# Side-chain swaps in a nanobody against a bacterial esterase

The target was a bacterial esterase, with this sequence: MTAYHHLVQYYETDRMGITHHSNYIRWMEEARVHFLAEIGWPYDKLEEAGIISPVTAVHCIYLATSTFADTISISVEVEKVKAARLTLSYQMINQKGKTVCQAQSEHSFLTLENRFVNLKKNFPDFYDKLAALSQ

The starting nanobody, numbered sequentially along its chain, was: EVQLAESGGGLVEPGGSLRLSCAASGRITSDDVLGWGRQAPGKQRELVATINGNGFSGYVDSVKGRFTISRDNAKNTVYLQMNSLKPEDTAVYYCNASEETSHGNEPTSWGQGTQVTVSS

Structure prediction before any mutation:
């Protein structure tokens, strides 16, 4: 899978030139969108199939700062997939190869009527794709 | 006001293991982020590992896969299991406690340090 690249914008930094911590969560979403599209299951395809995937938790460990004009490469991995839950991990590396953030997101799956989905049973092609990428 | 006390440092051969402990006192809450830093001779202090109140942890590249941070909430204690030690791991290891800031986590407290020496 290819890494997503984010160029840090001036508006993402504070007066001291340091990226506000909340922006890493936004970058997680950007990278997740890229990842799902690359594996052939973009969010609009999932919605056409009748499922949505809310984020139920986000965790970030901030290991180094970033600043305006840094290029952040973000790798997404399937850490764990279960019948109704998905855990993704993220590694965010600056242009010098230094890890600035390690993160994780947890997801559930619902129908458009907000009922829980068993991904393995009801959407086995998507489940199998995620399971094949799981380490 | 949080006081941090490290223990478990020592002399170890390359490839060996050590387990560091850090006992916290004072006002540590589940919102506090705990971690370890180290300072090698002639170098600036660097982060090593961080663990949040939910148990999610992160590691700098040089120790990932070899070191494991863990937390015992009942004892207000954080641990660093260090395996496959290398001479470049030689440093004074400091426990820290951080609070969330706009920049992420910022250490508000550090311990006095415990020496780890890796040599044959």
């Amino acid at each position: 899978m290819t890494a997503y690249h984010h160029l840090v914008q001036y508006y993402e930094t504070d007066r001291m030139g340091i990226t506000h911590h909340s922006n890493y969560i936004r970058w997680m979403e950007e990278a997740r969108v890229h990842f799902l599209a690359e594996i052939g299951w973009p969010y609009d395809k999932l919605e056409e199939a009748g499922i949505i995937s809310p984020v139920t938790a986000v965790h970030c460990i901030y290991l180094a700062t970033s600043t305006f004009a840094d290029t952040i490469s973000i790798s997404v991995e399937v850490e764990k997939v279960k019948a109704a839950r998905l855990t993704l991990s993220y590694q965010m590396i600056n242009q010098k190869g230094k890890t600035v953030c390690q993160a994780q997101s947890e997801h559930s799956f619902l129908t458009l009527e907000n009922r829980f989905v068993n991904l393995k049973k009801n959407f086995p092609d998507f489940y199998d794709k995620l399971a094949a990428l799981s380490q | 006001e949080v006081q941090l006390a490290e223990s478990g440092g020592g002399l170890v051969e390359p490839g060996g293991s050590l387990r560091l402990s850090c006992a916290a006192s004072g006002r540590i809450t589940s919102d506090d982020v705990l971690g370890w830093g180290r300072q090698a001779p002639g170098k600036q202090r660097e982060l090593v590992a961080t663990i949040n109140g939910n148990g999610f942890s992160g590691y700098v590249d040089s120790v990932k896969g070899r070191f494991t941070i863990s937390r015992d909430n009942a004892k207000n204690t954080v641990y660093l299991q260090m395996n496959s030690l290398k001479p470049e791991d030689t440093a004074v290891y400091y426990c820290n406690a951080s609070e969330e800031t706009s920049h992420g986590n910022e250490p508000t407290s550090w311990g006095q340090g415990t020496q780890v020496t890796v040599s044959s």

All structures and effects on binding described here came from computation, not from experiment.

## Trial 1: Tyr59Pro/Gly104Thr

Swapping the nanobody's Tyr59 for proline and Gly104 for threonine sharply reduced predicted binding, leaving no reliable pose. Tyr59, in CDR2, had made a backbone hydrogen bond to the target's Gln102, while Gly104, in CDR3, had only grazed the target's His21 and Tyr62. Proline lacks a backbone NH, and threonine cannot adopt many conformations open to glycine, so either could have distorted its loop. The starting nanobody remained the working design.

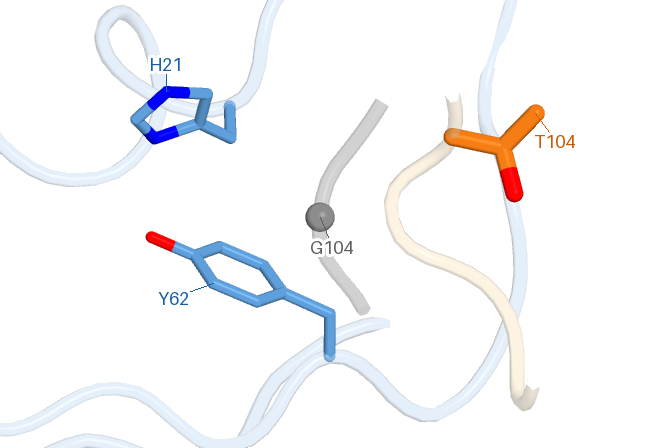
Gly104Thr, laid onto the earlier pose near target His21 and Tyr62, with the old side chain gray, the new one orange and target residues blue. The close-ups each come from a single predicted structure, whose polar contacts are dashed; the text follows the consensus of the predictions, so the two can differ.

## Trial 2: Tyr59Ser/Asn105Tyr

With Tyr59Ser/Asn105Tyr, predicted affinity rose. Ser59 kept the backbone hydrogen bond to the target's Gln102, so that bond did not need an aromatic side chain. In CDR3, Asn105 had scarcely reached the target's Tyr62, whereas Tyr105 packed against it. Framework Lys64 also switched its hydrogen bond from the target's Gln91 to Thr99. The new aromatic contact was the likeliest source of the gain, though neither swap was tested alone. Both entered the working design.

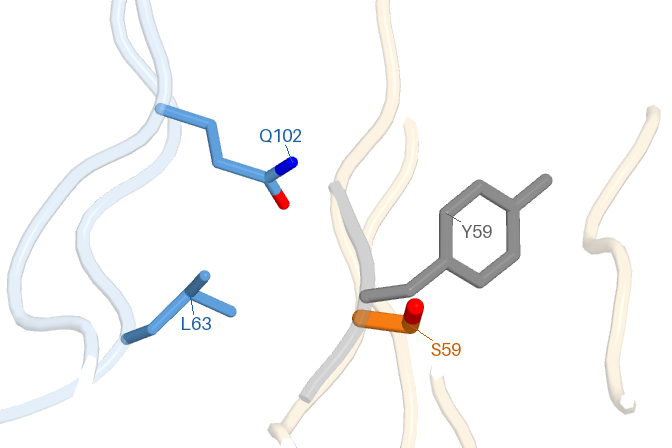
Tyr59Ser, with target Leu63 and Gln102.

## Trial 3: Thr50Val/Phe56Glu

The CDR2 pair Thr50Val/Phe56Glu came out far behind in the prediction, with no dependable binding mode. Thr50 had rested on the target's Ile61, and Phe56 had covered a patch formed by the target's His59, Ile61, Gln102, Ala103 and Gln104. Valine is close to threonine in shape, so suspicion fell mainly on glutamate, which replaced a broad hydrophobic ring with a charge that is costly to bury. Neither swap was kept.

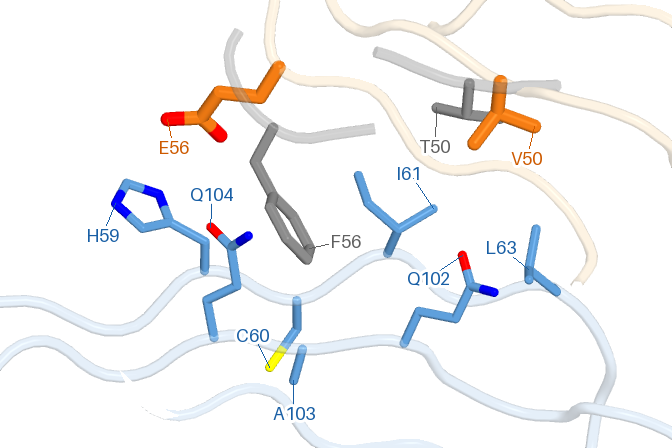
Phe56Glu and Thr50Val, with target residues including His59, Ile61 and Gln102.

## Trial 4: Phe56Tyr/Glu100Leu

Predicted binding was improved by Phe56Tyr/Glu100Leu. Tyr56 covered the same patch as phenylalanine and added hydrogen bonds to the target's Gln102 and the backbone of its Ala103, as suits a ring with a polar tip. In CDR3, Glu100 had only brushed the target's His21, but Leu100 packed against both that ring and Tyr62.

The backbone bond to the target's Gln102 moved from the nanobody's Ser59 to Ser57, and Lys64 lost its bond to the target's Thr99. Both swaps added contacts, so the credit could not be divided, and both were carried forward.

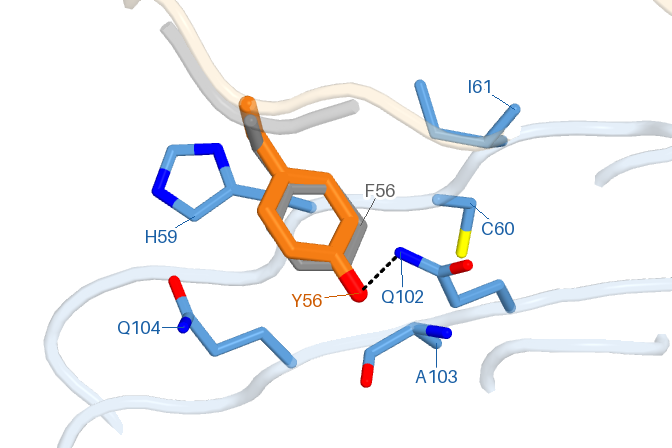
Phe56Tyr, with target residues including His59, Ile61, Gln102 and Ala103.

## Trial 5: Gly58Leu/Leu100Ser

Predicted affinity fell steeply with Gly58Leu/Leu100Ser, and the complex could not be modelled with confidence. Gly58, in CDR2, had lain just within reach of the target's Ile61, Leu63 and Gln102, where there may have been no room for leucine. Serine at 100 would have given up much of the packing on the target's His21 and Tyr62, although the earlier Glu100 had supported a pose without it. That pointed tentatively to position 58. The pair was dropped.

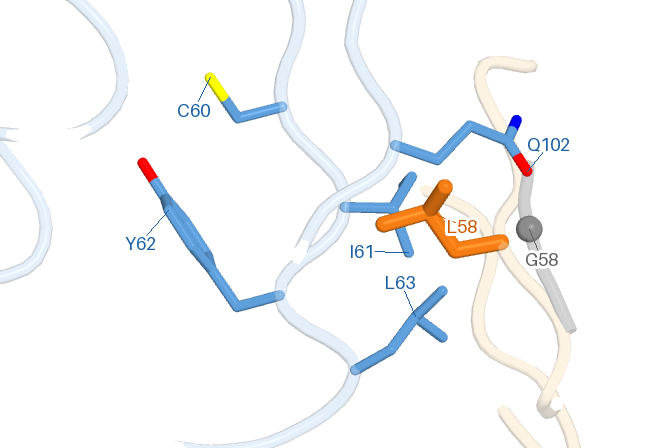
Gly58Leu, laid onto the earlier pose near target Ile61, Leu63 and Gln102.

## Trial 6: Tyr105Leu

Tyr105Leu alone greatly reduced predicted binding, and no credible pose emerged. In the working design, Tyr105 packed on the target's Tyr62 and hydrogen-bonded to the backbone of its Cys60. Leucine has neither a flat ring nor a polar group, so hydrophobicity alone appeared insufficient here. The lost contacts did not fully explain the collapse, since the original asparagine had allowed a pose while making little contact. Tyr105 stayed.

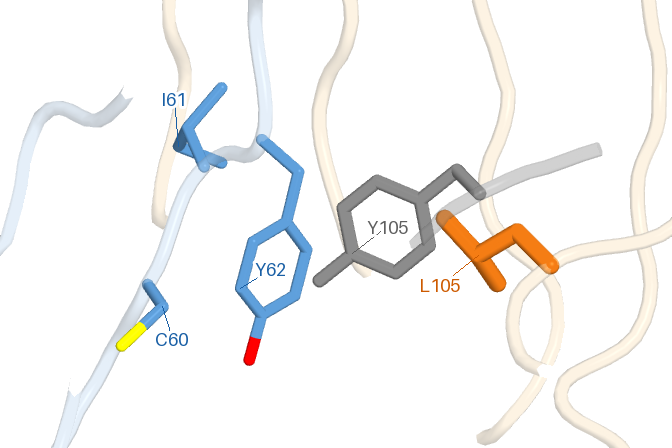
Tyr105Leu, laid onto the earlier pose beside target Cys60, Ile61 and Tyr62.

## Trial 7: Ser59Tyr/Tyr105Trp

For Ser59Tyr/Tyr105Trp, predicted affinity was lower. Tyr59, like serine, only skimmed the target's Leu63 and Gln102. Trp105 preserved both the packing on the target's Tyr62 and the bond to its Cys60 backbone, but the nanobody's Leu100 lost its own packing on Tyr62. The larger indole may have crowded that neighbor, although a cost from restoring Tyr59 could not be excluded. The working design did not change.

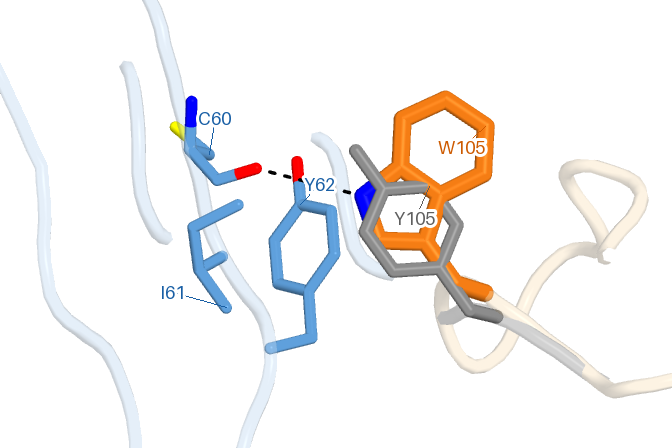
Tyr105Trp, with target Cys60, Ile61 and Tyr62.

## Trial 8: Ser57Leu/His103Ile

Ser57Leu/His103Ile finished well behind in the prediction and could not be placed reliably on the target. Ser57 had bonded to the target's Gln102 through its backbone, which leucine could in principle also do. His103, in CDR3, had hydrogen-bonded to the target's Asp14 while packing on Asp14, Met16 and Ile18. Histidine suits such a mixed polar and greasy site, and isoleucine would have left the carboxylate without that partner. This was the more plausible cause, though it was not isolated. Both swaps were discarded.

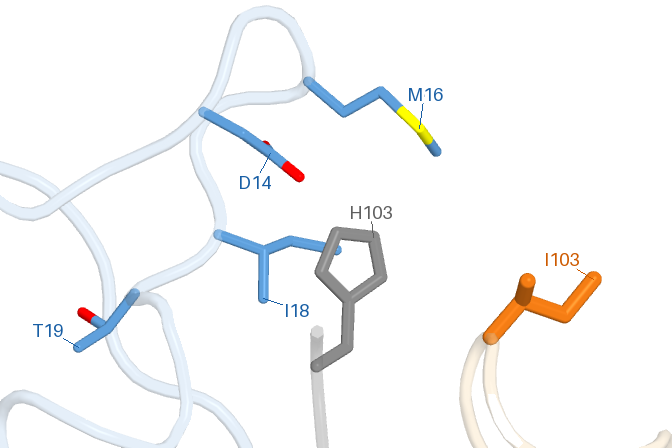
His103Ile, laid onto the earlier pose near target Asp14, Met16, Ile18 and Thr19.

## Trial 9: Ser102Trp

The single CDR3 swap Ser102Trp caused a large fall in predicted affinity, with no trustworthy pose. The nanobody's Ser102 had packed on the target's His20 and made a backbone-to-backbone hydrogen bond with its His21. That bond holds the loop close to the surface, where a rigid, bulky indole was probably hard to accommodate. Serine was retained.

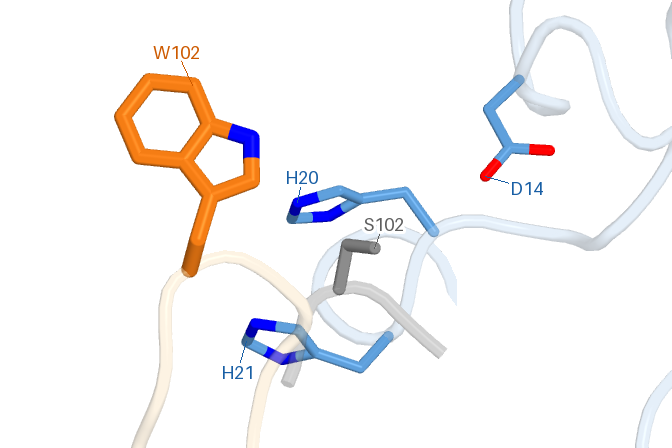
Ser102Trp, laid onto the earlier pose near target Asp14, His20 and His21.

## Trial 10: Asn54Asp/Ser102Tyr

Predicted binding was much reduced by Asn54Asp/Ser102Tyr, which also left the pose uncertain. Asn54, in CDR2, had packed on the target's His59, and aspartate kept its shape while adding a charge. Tyr102 placed another aromatic ring where serine had sat against the target's His20 and His21. Given the tryptophan result, the ring could have been enough to explain the loss, leaving the effect of aspartate unknown. Neither swap was adopted.

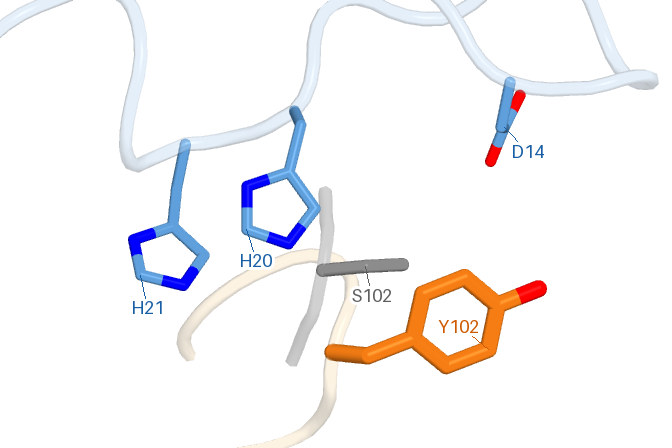
Ser102Tyr, laid onto the earlier pose near target Asp14, His20 and His21.

## Trial 11: Asn52Leu

Asn52Leu, in CDR2, came out ahead in the prediction. Asparagine had made only glancing contact with the target's His59 and Ile61, and leucine packed on both. The nanobody's Asn54 went from packing on His59 to hydrogen-bonding with it, while Tyr105 lost its bond to the target's Cys60 backbone.

This gain belonged to a single swap. Leucine probably filled out the nonpolar surface next to Thr50 and Tyr56, and the net benefit outweighed the lost bond. Leu52 joined the working design.

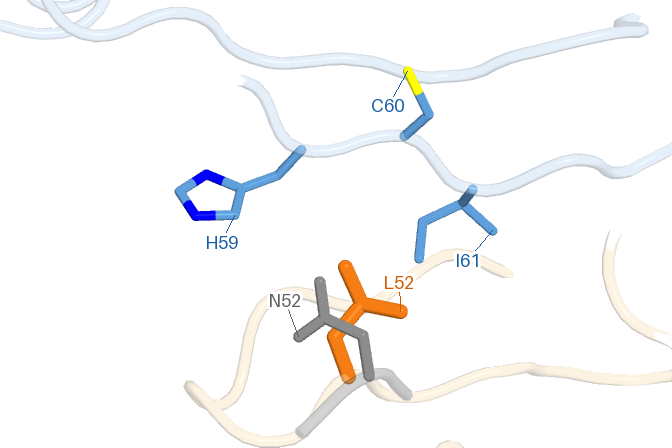
Asn52Leu, with target His59, Cys60 and Ile61.

## Trial 12: Tyr56Phe/Gly58Leu

With Tyr56Phe/Gly58Leu, predicted affinity was far lower and no convincing pose remained. Removing the hydroxyl of Tyr56 would have cost its bonds to the target's Gln102 and Ala103, but earlier designs had docked with phenylalanine there. Leu58 had now appeared in two variants that lost the pose, strengthening the inference that the space by the target's Ile61, Leu63 and Gln102 suited glycine. The working design stood.

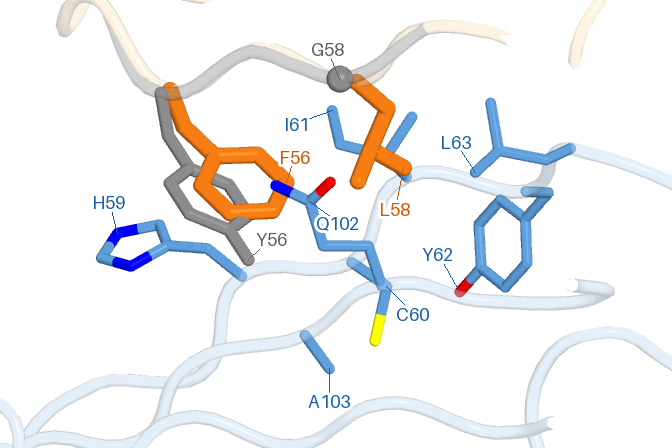
Tyr56Phe and Gly58Leu, laid onto the earlier pose near target residues including Ile61, Leu63, Gln102 and Ala103.

## Trial 13: Leu52Pro/Ser57Tyr

Leu52Pro/Ser57Tyr severely reduced predicted binding and gave no secure placement. Proline removed the leucine that had packed on the target's His59 and Ile61, and may also have strained CDR2. Tyrosine added bulk at Ser57, whose backbone had bonded to the target's Gln102. Both larger residues tried at 57 had accompanied a lost pose, but each came with another suspect swap. The pair was set aside.

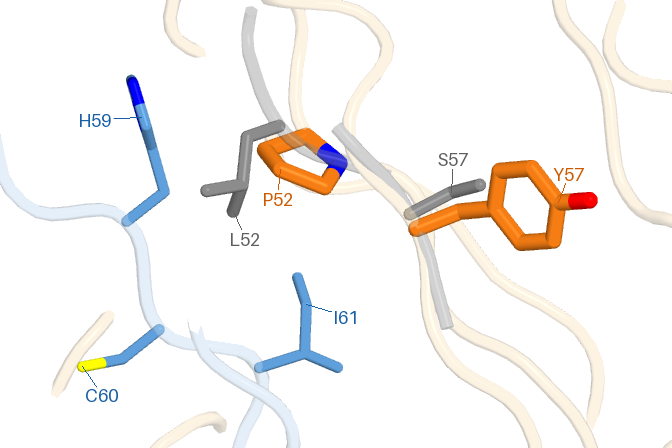
Leu52Pro and Ser57Tyr, with target His59, Cys60 and Ile61.

## Trial 14: Ser102Asn

Ser102Asn left predicted binding essentially unchanged. Asn102 kept the packing on the target's His20 and the backbone bond with its His21, and added a hydrogen bond to His20. The extra bond brought no clear benefit, perhaps because it merely replaced bonds to water. The working design kept serine.

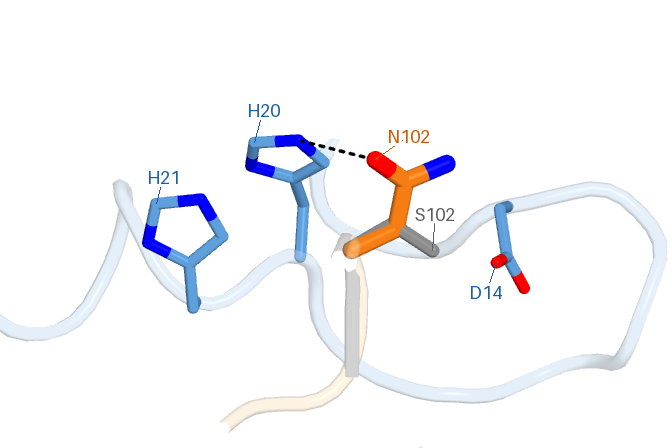
Ser102Asn, with target Asp14, His20 and His21.

## Trial 15: Thr101Tyr/Tyr105Ile

Predicted affinity dropped heavily with the CDR3 pair Thr101Tyr/Tyr105Ile, for which no firm pose was found. Thr101 had only lightly touched the target's His21, while Tyr105 had packed on its Tyr62. Isoleucine, like leucine before it, put a branched aliphatic group in place of the ring and may have fitted just as poorly. Any separate effect of Tyr101 was hidden, and neither swap was kept.

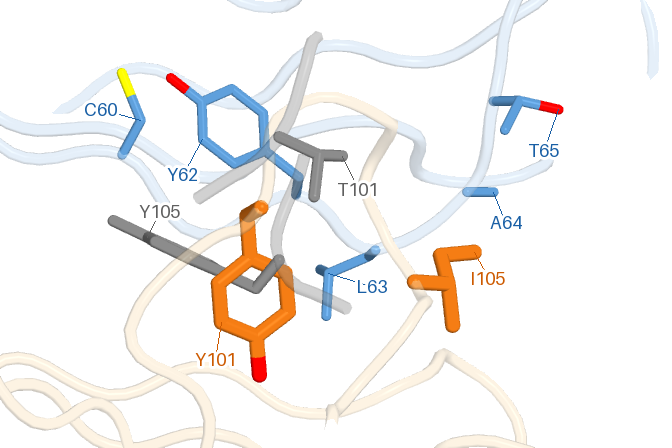
Tyr105Ile and Thr101Tyr, laid onto the earlier pose near target residues including Cys60, Tyr62 and Leu63.

## Trial 16: Leu52Asn/Ser102Gly

Leu52Asn/Ser102Gly came out behind in the prediction. Asn52 gave up the packing on the target's His59 and Ile61, and the earlier arrangement returned: the nanobody's Asn54 packed on His59 instead of bonding to it, and Tyr105 regained its bond to the target's Cys60. Gly102 held the backbone bond with the target's His21 but no longer packed on His20. Undoing the leucine swap could have accounted for the decline, so the cost of glycine remained unclear. Leu52 and Ser102 stayed.

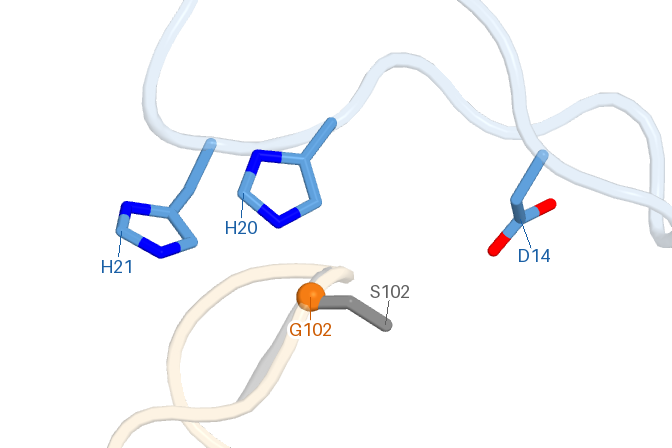
Ser102Gly, with target Asp14, His20 and His21.

## Trial 17: Ser59Lys/Ser102Asn

Predicted affinity held roughly level with Ser59Lys/Ser102Asn. Lys59 was as marginal to the target's Leu63 and Gln102 as serine had been, and Asn102 again added a hydrogen bond to the target's His20. Since asparagine alone had been neutral, lysine appeared to be neutral too, as expected at the rim of an interface. Neither was carried forward.

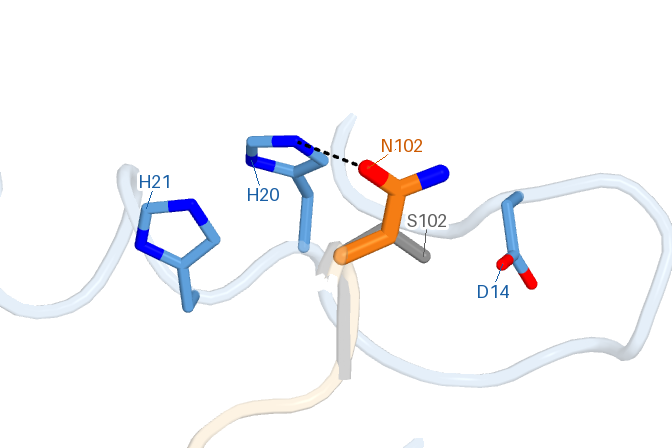
Ser102Asn, with target Asp14, His20 and His21.

## Trial 18: Ser102Arg

With Ser102Arg, predicted binding was about the same. Arg102 retained the contacts with the target's His20 and His21, and also packed on its Asp14 and formed a salt bridge with it. The costs of desolvating the charges and ordering a long side chain may have offset that attraction. Arginine's fit suggested that the trouble with the aromatic residues here had been rigid bulk more than length. Serine remained.

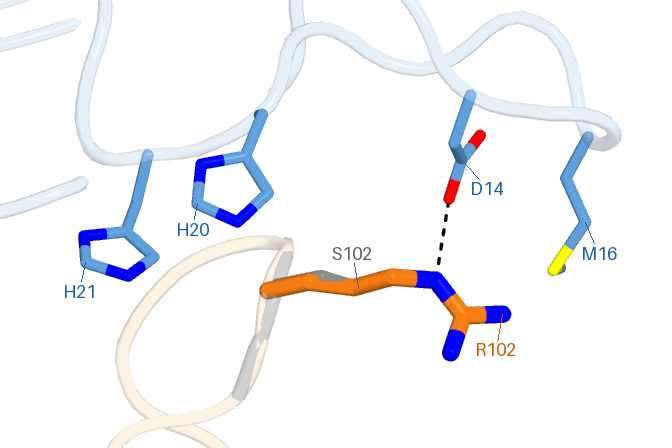
Ser102Arg, with target Asp14, Met16, His20 and His21.

## The final design

The best design was the one reached in trial 11, carrying Asn52Leu/Phe56Tyr/Tyr59Ser/Glu100Leu/Asn105Tyr. Its predicted affinity was much higher than that of the starting nanobody, and its interface was modelled with confidence.

Its sequence was: EVQLAESGGGLVEPGGSLRLSCAASGRITSDDVLGWGRQAPGKQRELVATILGNGYSGSVDSVKGRFTISRDNAKNTVYLQMNSLKPEDTAVYYCNASELTSHGYEPTSWGQGTQVTVSS

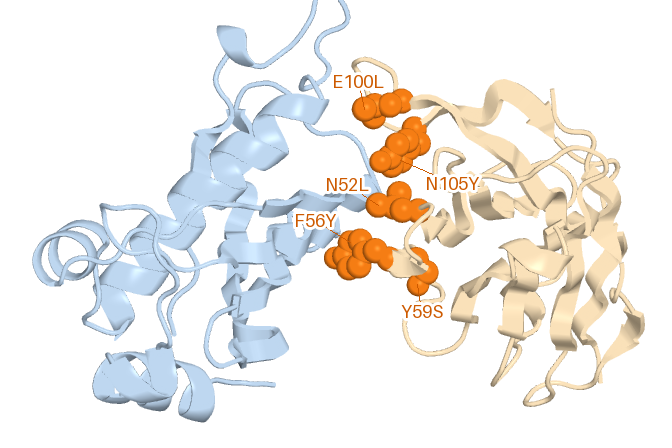
The final complex, with the target pale blue, the nanobody pale orange and the side chains that differ from the start as orange spheres.

## What this target wants from a binder

Over the target's strands, the predictions favored a closely packed CDR2: leucine at 52 against the target's His59 and Ile61, and an aromatic ring at 56, best seen as a tyrosine bonding to the target's Gln102 and Ala103. The nanobody's Thr50, Asn54 and Ser57 completed that patch, with framework Leu47 on the target's Leu63 and Asp61 bonded to its Thr99.

In CDR3, the favored combination was leucine at 100 against the target's His21, histidine at 103 by its Asp14, Met16 and Ile18, and tyrosine at 105 on its Tyr62. Position 102 bonded through its backbone and accepted serine, asparagine or arginine, with no predicted reward for extra polar contacts.

The clearest things to avoid, on these predictions, were tryptophan at 102 and leucine at 105. Evidence from paired swaps also argued, less firmly, against tyrosine at 102, isoleucine at 103 or 105, a negative charge at 56, bulk at 57 or 58, and proline at 52 or 59.